The target is a bacterial SCP orthologue domain-containing protein from Actinomycetes.

Target sequence: MRDAVRVLLGALADLAPGRSVEVRVPPYGAIQCVAGPRHTRGTPPNVIETDPRTWIDLATGRSSWADAVNSGRVRASGNRADLTPYLPLAGRTPTAGAAGEA

Starting minibinder sequence: GVKNFSKEEKKILKKIIKPMYEANLLNKGKYDAYSIDKDFFKQSMRYWKRELKKEGISSKSIKKIVDYMEDFYEKYKDGFSKKDFEASLKELN

Computed backbone of the complex, before any changes:
């Protein structure tokens, strides 16, 4: 459980490097990801929080983002707190160092 | 004191403490490298309470573990070094 959560959080950070969204998977880790404006004082932060089992299921494609949010297994706060473009992580091309192609 | 904890309860405490230290290393760019984020700690303990109940750990044992970890958080919230981590695991042996 622990190692899978941490590896998959690292993969998300590599796939979508940035500081605009925080993804929290207590007790095992949290990262920042996704390009865009960093959180500034006076605006709501973009935070995604979920449990380790749900995180692994999302990252591996066993659950959809929509189902996890609708069932309350994911708490997403802020306008940019949506990981749909990056899930599942398997088979995705990392955006780090490749952003110049678009 | 840790003398009142069973071998199983001490194993559970190690299982809780190790990821907490490792999560701080993963988040170093966001958090103070040695501090323990209050919200992350609270959500981590909610996770562990649920998992321990599912594993059939008694309510008495869960309360002992939670109380120990709350004191642990208060002791280390502003500084939790590698040396502190190693000492905390050693105390549970």
């Amino acid at each position: 459980m622990r190692d899978a959560v941490r590896v998959l959080l690292g993969a998300l950070a590599d796939l979508a490097p940035g500081r605009s969204v925080e993804v929290r998977v207590p007790p095992y880790g949290a990262i920042q990801c996704v390009a865009g404006p960093r959180h500034t004082r006076g605006t709501p932060p973009n935070v995604i929080e979920t449990d380790p089992r749900t995180w692994i299921d999302l990252a591996t494609g066993r659950s959809s983002w929509a189902d996890a949010v609708n069932s309350g297994r994911v708490r997403a706060s802020g306008n940019r707190a949506d990981l749909t473009p990056y899930l599942p992580l398997a088979g995705r091309t990392p955006t780090a160092g490749a952003a110049g192609e678009a | 004191g840790v003398k009142n904890f069973s071998k199983e309860e001490k194993k559970i405490l190690k299982k809780i403490i190790k990821p907490m230290y490792e999560a701080n290393l993963l988040n170093k760019g966001k958090y103070d490298a040695y501090s323990i984020d209050k919200d992350f700690f609270k959500q981590s303990m909610r996770y562990w309470k649920r998992e321990l109940k599912k594993e059939g750990i008694s309510s008495k044992s869960i309360k002992k573990i939670v109380d120990y970890m709350e004191d642990f958080y208060e002791k280390y919230k502003d500084g939790f070094s590698k040396k502190d981590f190693e000492a905390s695991l050693k105390e549970l042996n």

Every structure and binding outcome described here comes from computational prediction rather than measurement.

The first trial changes binder proline 19 to valine, lysine 30 to tyrosine and isoleucine 57 to valine. Following these edits, the target is predicted to be bound better than by the starting design. In the binder's first helix, Val19 keeps proline's contact with target Tyr28 and adds Pro27, while Tyr30 only grazes target Gln32, against which the lysine rested. Binder loop residue 57 makes no lasting contact in either form. Binder Ala23 also meets target Tyr28, and binder Gln43 gains a hydrogen bond to target Glu49. No edit can be credited separately, and all three carry forward in the parent, the best design so far.

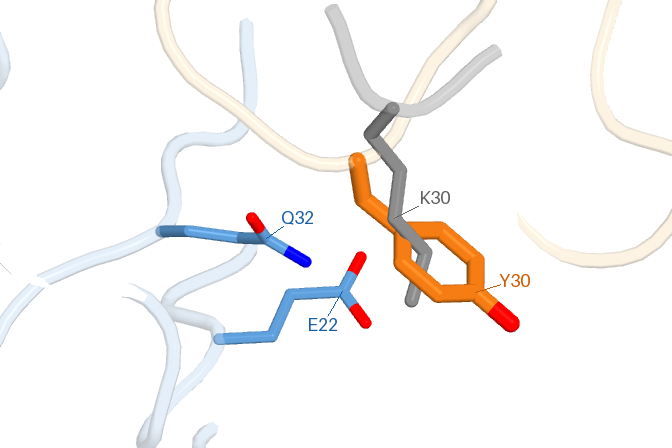
Lysine 30 to tyrosine near target Glu22 and Gln32, with the old side chain gray, the new one orange and target residues blue. Dashes in these pictures mark polar contacts in a single prediction; some don't hold up in repeat predictions, and the text doesn't count them.

The second trial changes serine 44 to methionine in the binder's second helix. The predicted consequence is weakened binding. Both side chains lie against target Pro27, but binder Phe40 now loses that proline and meets target Arg24. The longer methionine may crowd the neighboring ring out of place. Ser44 stays.

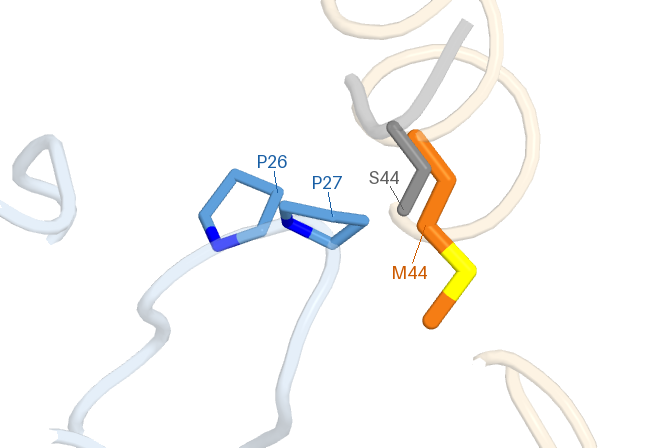
Serine 44 to methionine beside target Pro26 and Pro27.

In the third trial, changing binder glutamate 22 to tryptophan, phenylalanine 40 to tyrosine and tyrosine 47 to leucine greatly hinders predicted binding. The variant cannot be placed reliably, so its contacts are unknown. In the parent, binder Glu22 forms a salt bridge with target Arg2, Phe40 covers target Pro26, Pro27, Gly29 and Ala30, and Tyr47 hydrogen-bonds to target Tyr28. Disturbing any of these could be responsible.

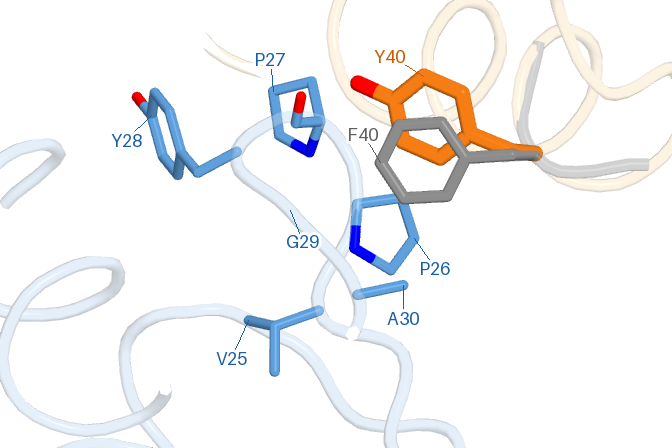
Phenylalanine 40 to tyrosine, overlaid on the parent's pose, with target Val25 through Ala30.

The fourth trial changes only binder glutamate 22 to proline. Following this edit, the target is expected to be bound far worse than by the parent, and no dependable arrangement emerges. Proline removes the charge that pairs with target Arg2 and lacks the backbone amide hydrogen that a helix uses, so the cost may be electrostatic, structural or both.

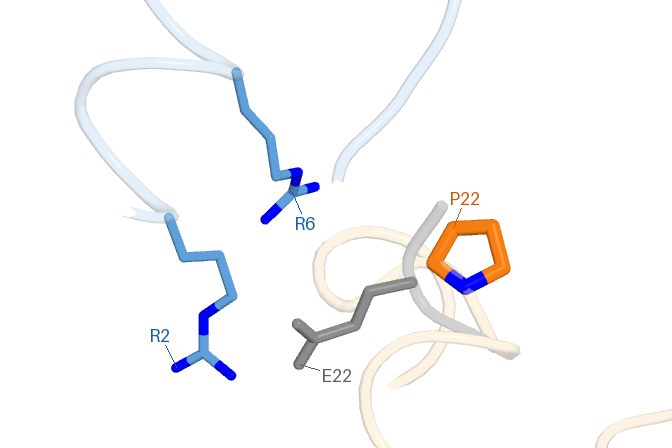
Glutamate 22 to proline, overlaid on the parent's pose, near target Arg2 and Arg6.

The fifth trial changes binder lysine 28 to glutamate and aspartate 39 to glutamate. The computed consequence is preserved binding. Position 28 has no persistent partner before or after. Asp39 only brushes target Arg24, whereas the longer Glu39 approaches the similarly charged target Glu49, which loses its hydrogen bond from binder Gln43. These apparent drawbacks have little net effect, and the parent is retained.

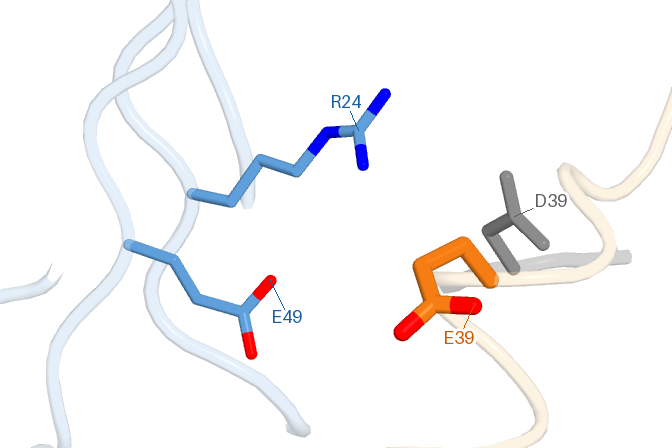
Aspartate 39 to glutamate with target Arg24 and Glu49.

In the sixth trial, changing binder alanine 23 to valine, lysine 28 to leucine and phenylalanine 40 to histidine severely hinders modelled binding, leaving no trustworthy complex. The more polar histidine may suit the nonpolar patch around target Pro26 and Pro27 poorly, and a branched valine may not fit where Ala23 meets target Tyr28. Binder position 28, which lacks a regular contact in the parent, is a less likely cause.

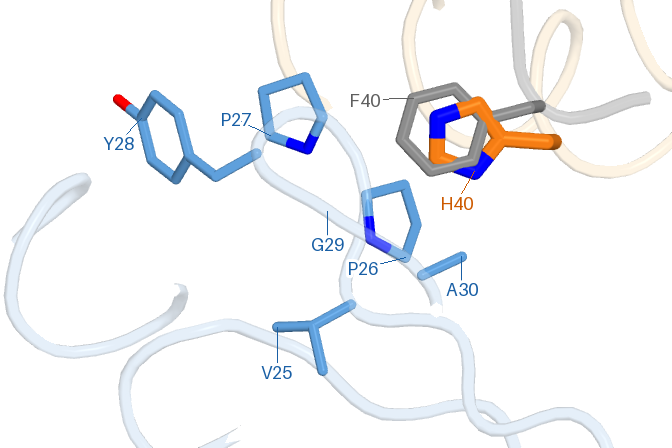
Phenylalanine 40 to histidine beside target Val25 through Ala30.

The seventh trial changes binder leucine 26 to tyrosine and phenylalanine 40 to alanine. After these edits, the target is predicted to be bound worse than by the parent. Where Leu26 makes only glancing contacts, Tyr26 lies against target Arg6, Leu9, Gly29 and Ile31 and hydrogen-bonds to the backbone of Arg6 and Gly10. Ala40, however, scarcely reaches target Arg24 and Pro26. Losing the phenyl ring plausibly outweighs any gain at position 26, and neither edit is kept.

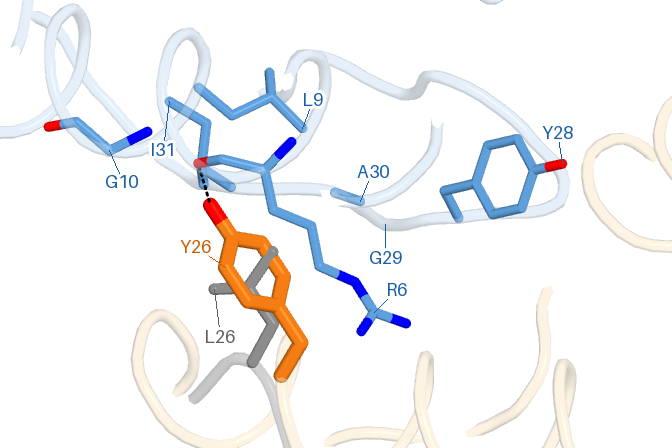
Leucine 26 to tyrosine among target Arg6, Leu9, Gly10 and Tyr28 through Ile31.

The eighth trial changes tyrosine 31 to leucine in the loop after the binder's first helix. The predicted consequence is strengthened binding. Tyrosine offers a hydrogen bond to target Glu22, whereas leucine nestles against target Glu22, Ala30, Ile31 and Gln32. Binder Asp39 also gains a salt bridge with target Arg24. This strand surface appears to favor compact hydrophobic packing over the polar contact. The Leu31 variant becomes the parent.

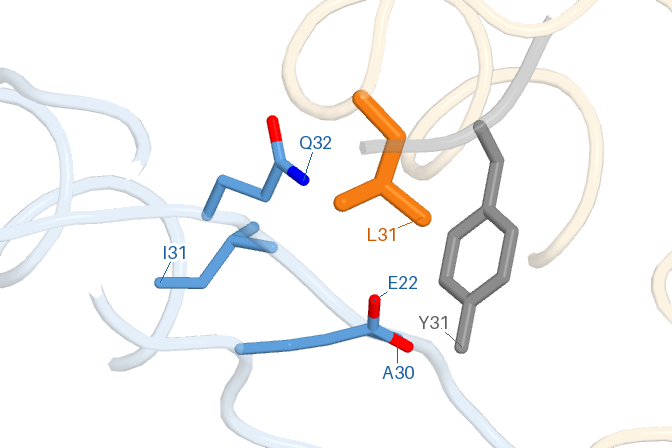
Tyrosine 31 to leucine, with the old binder overlaid on the new pose, beside target Glu22, Ala30, Ile31 and Gln32.

In the ninth trial, changing binder valine 19 to leucine, phenylalanine 40 to arginine and aspartate 67 to asparagine strongly hinders computed binding, and the binder's placement becomes uncertain. Arginine brings a charge to the largely nonpolar site of Phe40, a likely penalty, although leucine could also disturb the fit of position 19 against target Pro27 and Tyr28. Asp67, in the parent's third helix, has no stable target contact.

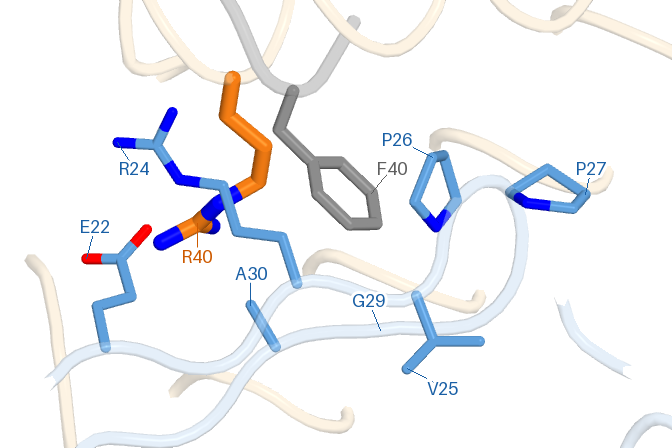
Phenylalanine 40 to arginine near target Glu22, Arg24, Pro26 and Pro27.

The tenth trial returns binder valine 19 to proline, tyrosine 30 to lysine and leucine 31 to tyrosine. Following these reversions, the target is expected to be bound worse than by the parent. Pro19 trades target Pro27 for Arg2. Tyr30, which in this parent rests on target Gly10, Ala13 and Ile31, gives way to a lysine that merely skims target Arg19 and Gln32. Tyr31 recovers its hydrogen bond to target Glu22 but gives up leucine's packing, consistent with the eighth trial.

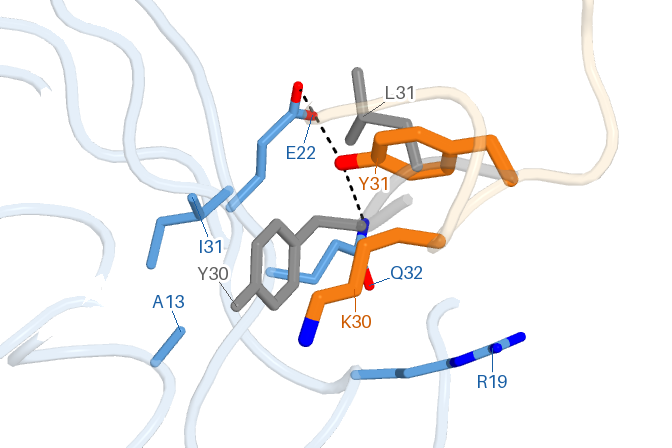
Tyrosine 30 to lysine and leucine 31 to tyrosine, with the old binder overlaid on the new pose, near target Ala13, Arg19, Glu22, Ile31 and Gln32.

The eleventh trial changes binder glutamine 43 to tyrosine and serine 44 to phenylalanine. The modelled consequence is greatly weakened binding, with no credible docking arrangement. The original residues sit against target Pro26, Pro27 and Glu49, where adjacent aromatic rings may be too bulky. The earlier methionine result also suggests limited room at binder position 44.

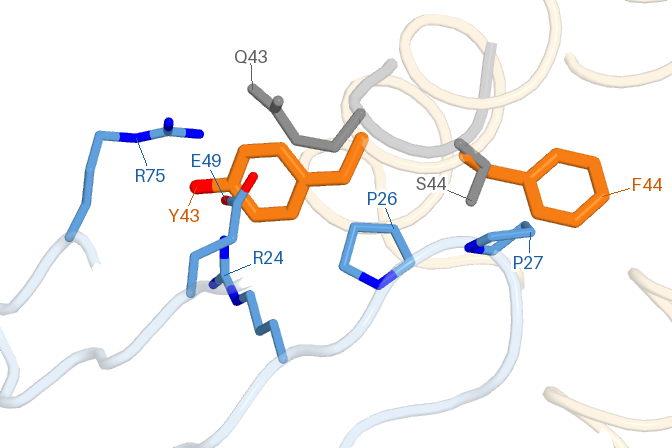
Glutamine 43 to tyrosine and serine 44 to phenylalanine, overlaid on the parent's pose, near target Pro26, Pro27 and Glu49.

In the twelfth trial, changing binder alanine 23 to tryptophan, leucine 26 to valine and glutamine 43 to glutamate hinders predicted binding. Trp23 reaches target Gly29 as well as Tyr28, but the shorter Val26 loses leucine's contacts with target Arg6 and Leu9, and Glu43 sets a negative charge beside target Glu49. Binder Asn27 also loses its packing and hydrogen bond with target Ala30, and binder Asp39 its salt bridge. Several causes may therefore contribute.

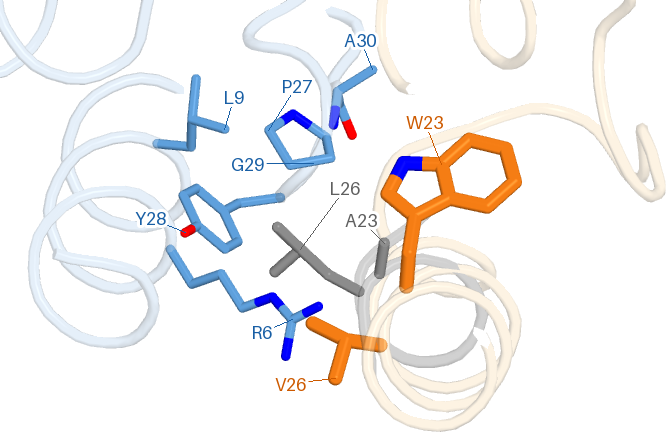
Alanine 23 to tryptophan and leucine 26 to valine near target Arg6, Leu9, Tyr28 and Gly29.

The thirteenth trial changes binder lysine 18 to asparagine, glutamate 22 to asparagine and alanine 23 to glutamate. With these edits, the target is predicted to be bound far worse than by the parent. Asn18 removes a positive charge near target Arg2, but Asn22 exchanges the salt bridge to that arginine for a backbone hydrogen bond with target Arg6. Glu23 loses alanine's contact with target Tyr28 and hardly engages Arg6 and Pro27. The lost ion pair and packing probably outweigh any relief of repulsion.

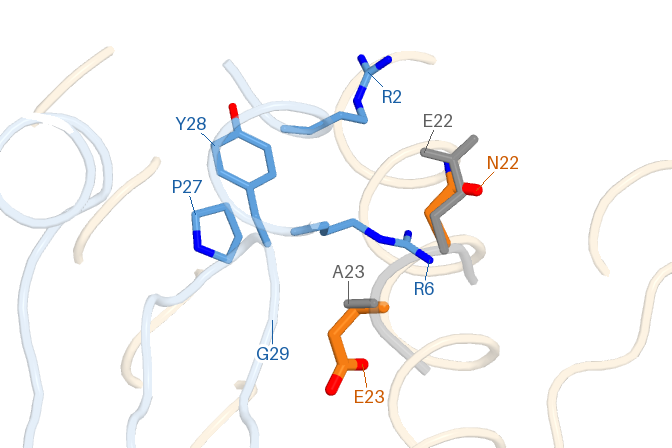
Alanine 23 to glutamate and glutamate 22 to asparagine near target Arg2, Arg6, Pro27 and Tyr28.

The fourteenth trial changes aspartate 32 to glutamate in the binder's loop. The expected consequence is preserved binding. Aspartate has no consistent partner, while the longer glutamate forms a salt bridge with target Arg19. The new pair may gain little over interactions with water, and Asp32 stays.

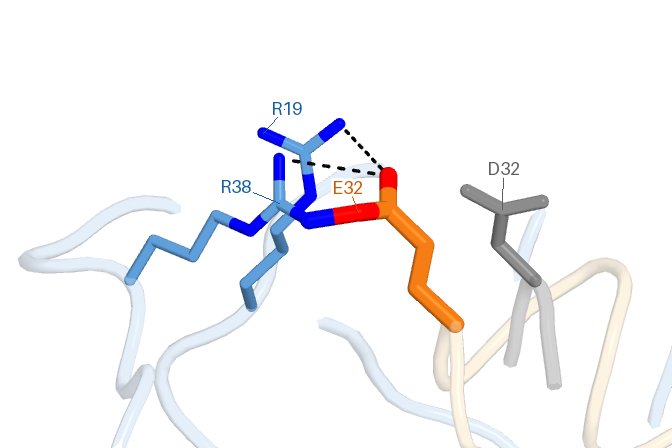
Aspartate 32 to glutamate with target Arg19 and Arg38.

In the fifteenth trial, changing binder leucine 26 to isoleucine and glutamine 43 to phenylalanine hinders modelled binding. Ile26, branched closer to the backbone, keeps target Arg6 but loses Leu9. Phe43 still lies against target Pro26 and Glu49, yet offers the carboxylate no polar partner. Either difference could explain the decline.

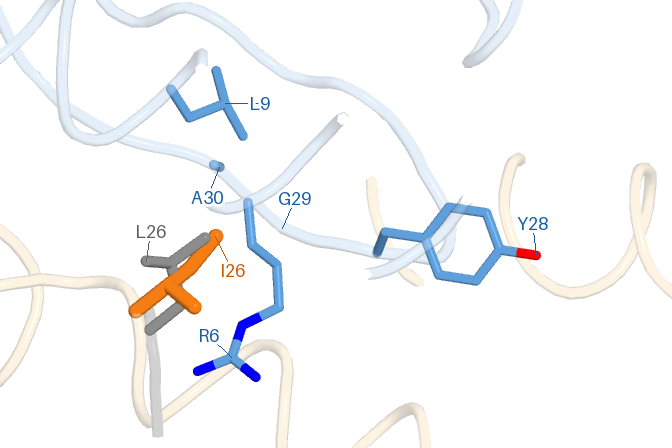
Leucine 26 to isoleucine near target Arg6, Leu9 and Tyr28 through Ala30.

The sixteenth trial changes binder leucine 26 to glutamate, leucine 31 to isoleucine and glutamine 43 to methionine. Following these edits, the target is expected to be bound far worse than by the parent. Glu26 gains a salt bridge with target Arg6 but loses Leu9, Ile31 retains only target Glu22, and Met43 retains only target Pro26. Binder Asn27 and Tyr30 also release target Ala30 and Ile31, respectively. The added ion pair apparently cannot replace so much packing.

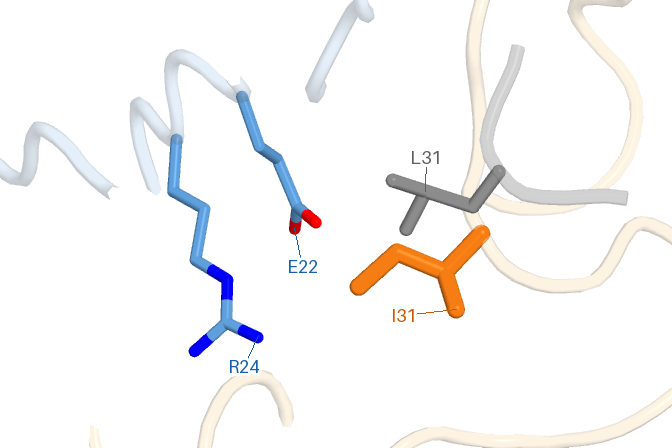
Leucine 31 to isoleucine, with the old binder overlaid on the new pose, beside target Glu22 and Arg24.

The seventeenth trial changes binder tyrosine 30 to aspartate, phenylalanine 40 to arginine and glutamine 43 to threonine. The predicted consequence is sharply weakened binding, without a reliable structure to inspect. Charged groups replace aromatic rings on largely nonpolar target surfaces, a plausible cause, and the shorter threonine may also fall short of target Glu49.

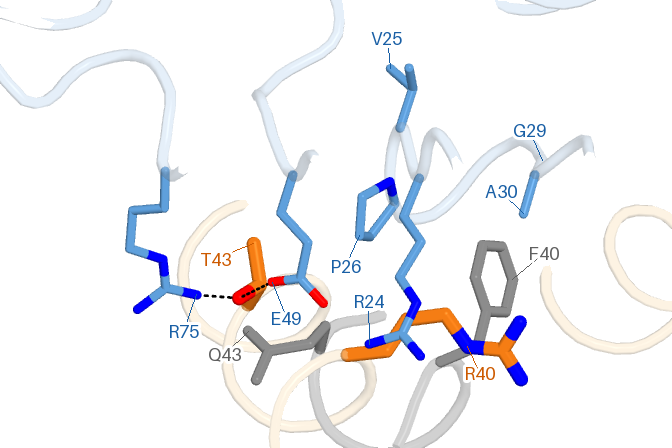
Phenylalanine 40 to arginine and glutamine 43 to threonine near target Arg24, Pro26, Gly29 and Glu49.

In the eighteenth trial, changing binder leucine 26 to phenylalanine and glutamine 43 to lysine helps predicted binding. Phe26 keeps target Arg6 and Leu9 and extends to Gly29 and Ile31, spanning helix and strand much as tyrosine did, now with binder Phe40 present. Lys43 preserves the contacts with target Pro26 and Glu49 and adds a salt bridge to the latter. Binder Val19 and Asp32 gain backbone hydrogen bonds with target Arg6 and Gln32, respectively, although Phe40 leaves target Ala30. Both edits are kept, their separate contributions unresolved.

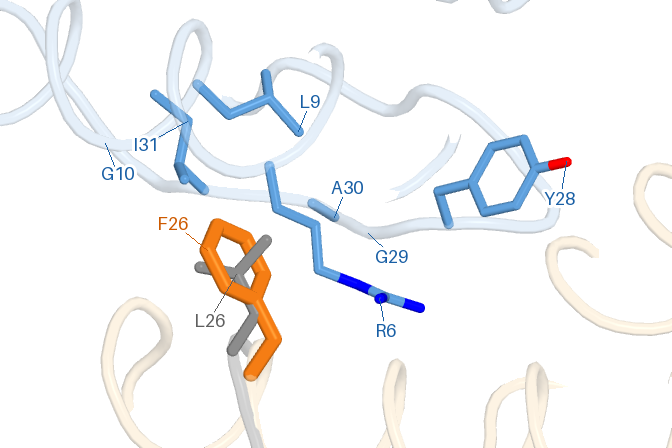
Leucine 26 to phenylalanine among target Arg6, Leu9, Gly29 and Ile31.

This variant is the best overall, with a confidently modelled interface and far better predicted binding than the start. It carries Val19, Phe26, Tyr30, Leu31, Lys43 and Val57.

Final sequence: GVKNFSKEEKKILKKIIKVMYEANLFNKGYLDAYSIDKDFFKKSMRYWKRELKKEGVSSKSIKKIVDYMEDFYEKYKDGFSKKDFEASLKELN

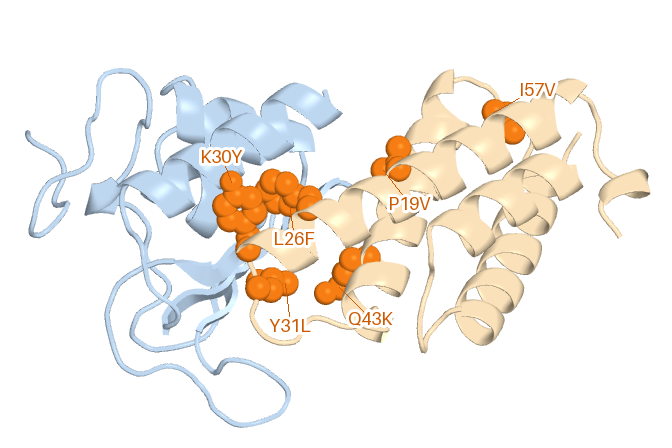
The final complex, with the target pale blue, the binder pale orange and side chains that differ from the start as orange spheres.

The predictions favor a binder that covers the target's Pro26 to Gln32 stretch and the nearby helix with well-fitted nonpolar side chains. Leucine at binder position 31 has the clearest individual support, and every variant replacing Phe40 fares worse, though always alongside other edits. Combined edits support aromatic rings at binder positions 26 and 30 and valine at 19. The favored design also keeps small residues at 23 and 44, Asn27 against the backbone of target Ala30, and Tyr47 and Trp48 on target Pro27.

Around this core, the predictions favor complementary charges, with binder Glu22 facing target Arg2 and Arg6 and binder Lys43 facing target Glu49, although an extra salt bridge need not help. They disfavor proline at binder position 22 and bulk at 44. Less directly, they argue against charged residues at 23, 26, 30 or 40, beta-branched residues at 26 or 31, and an acid at 43.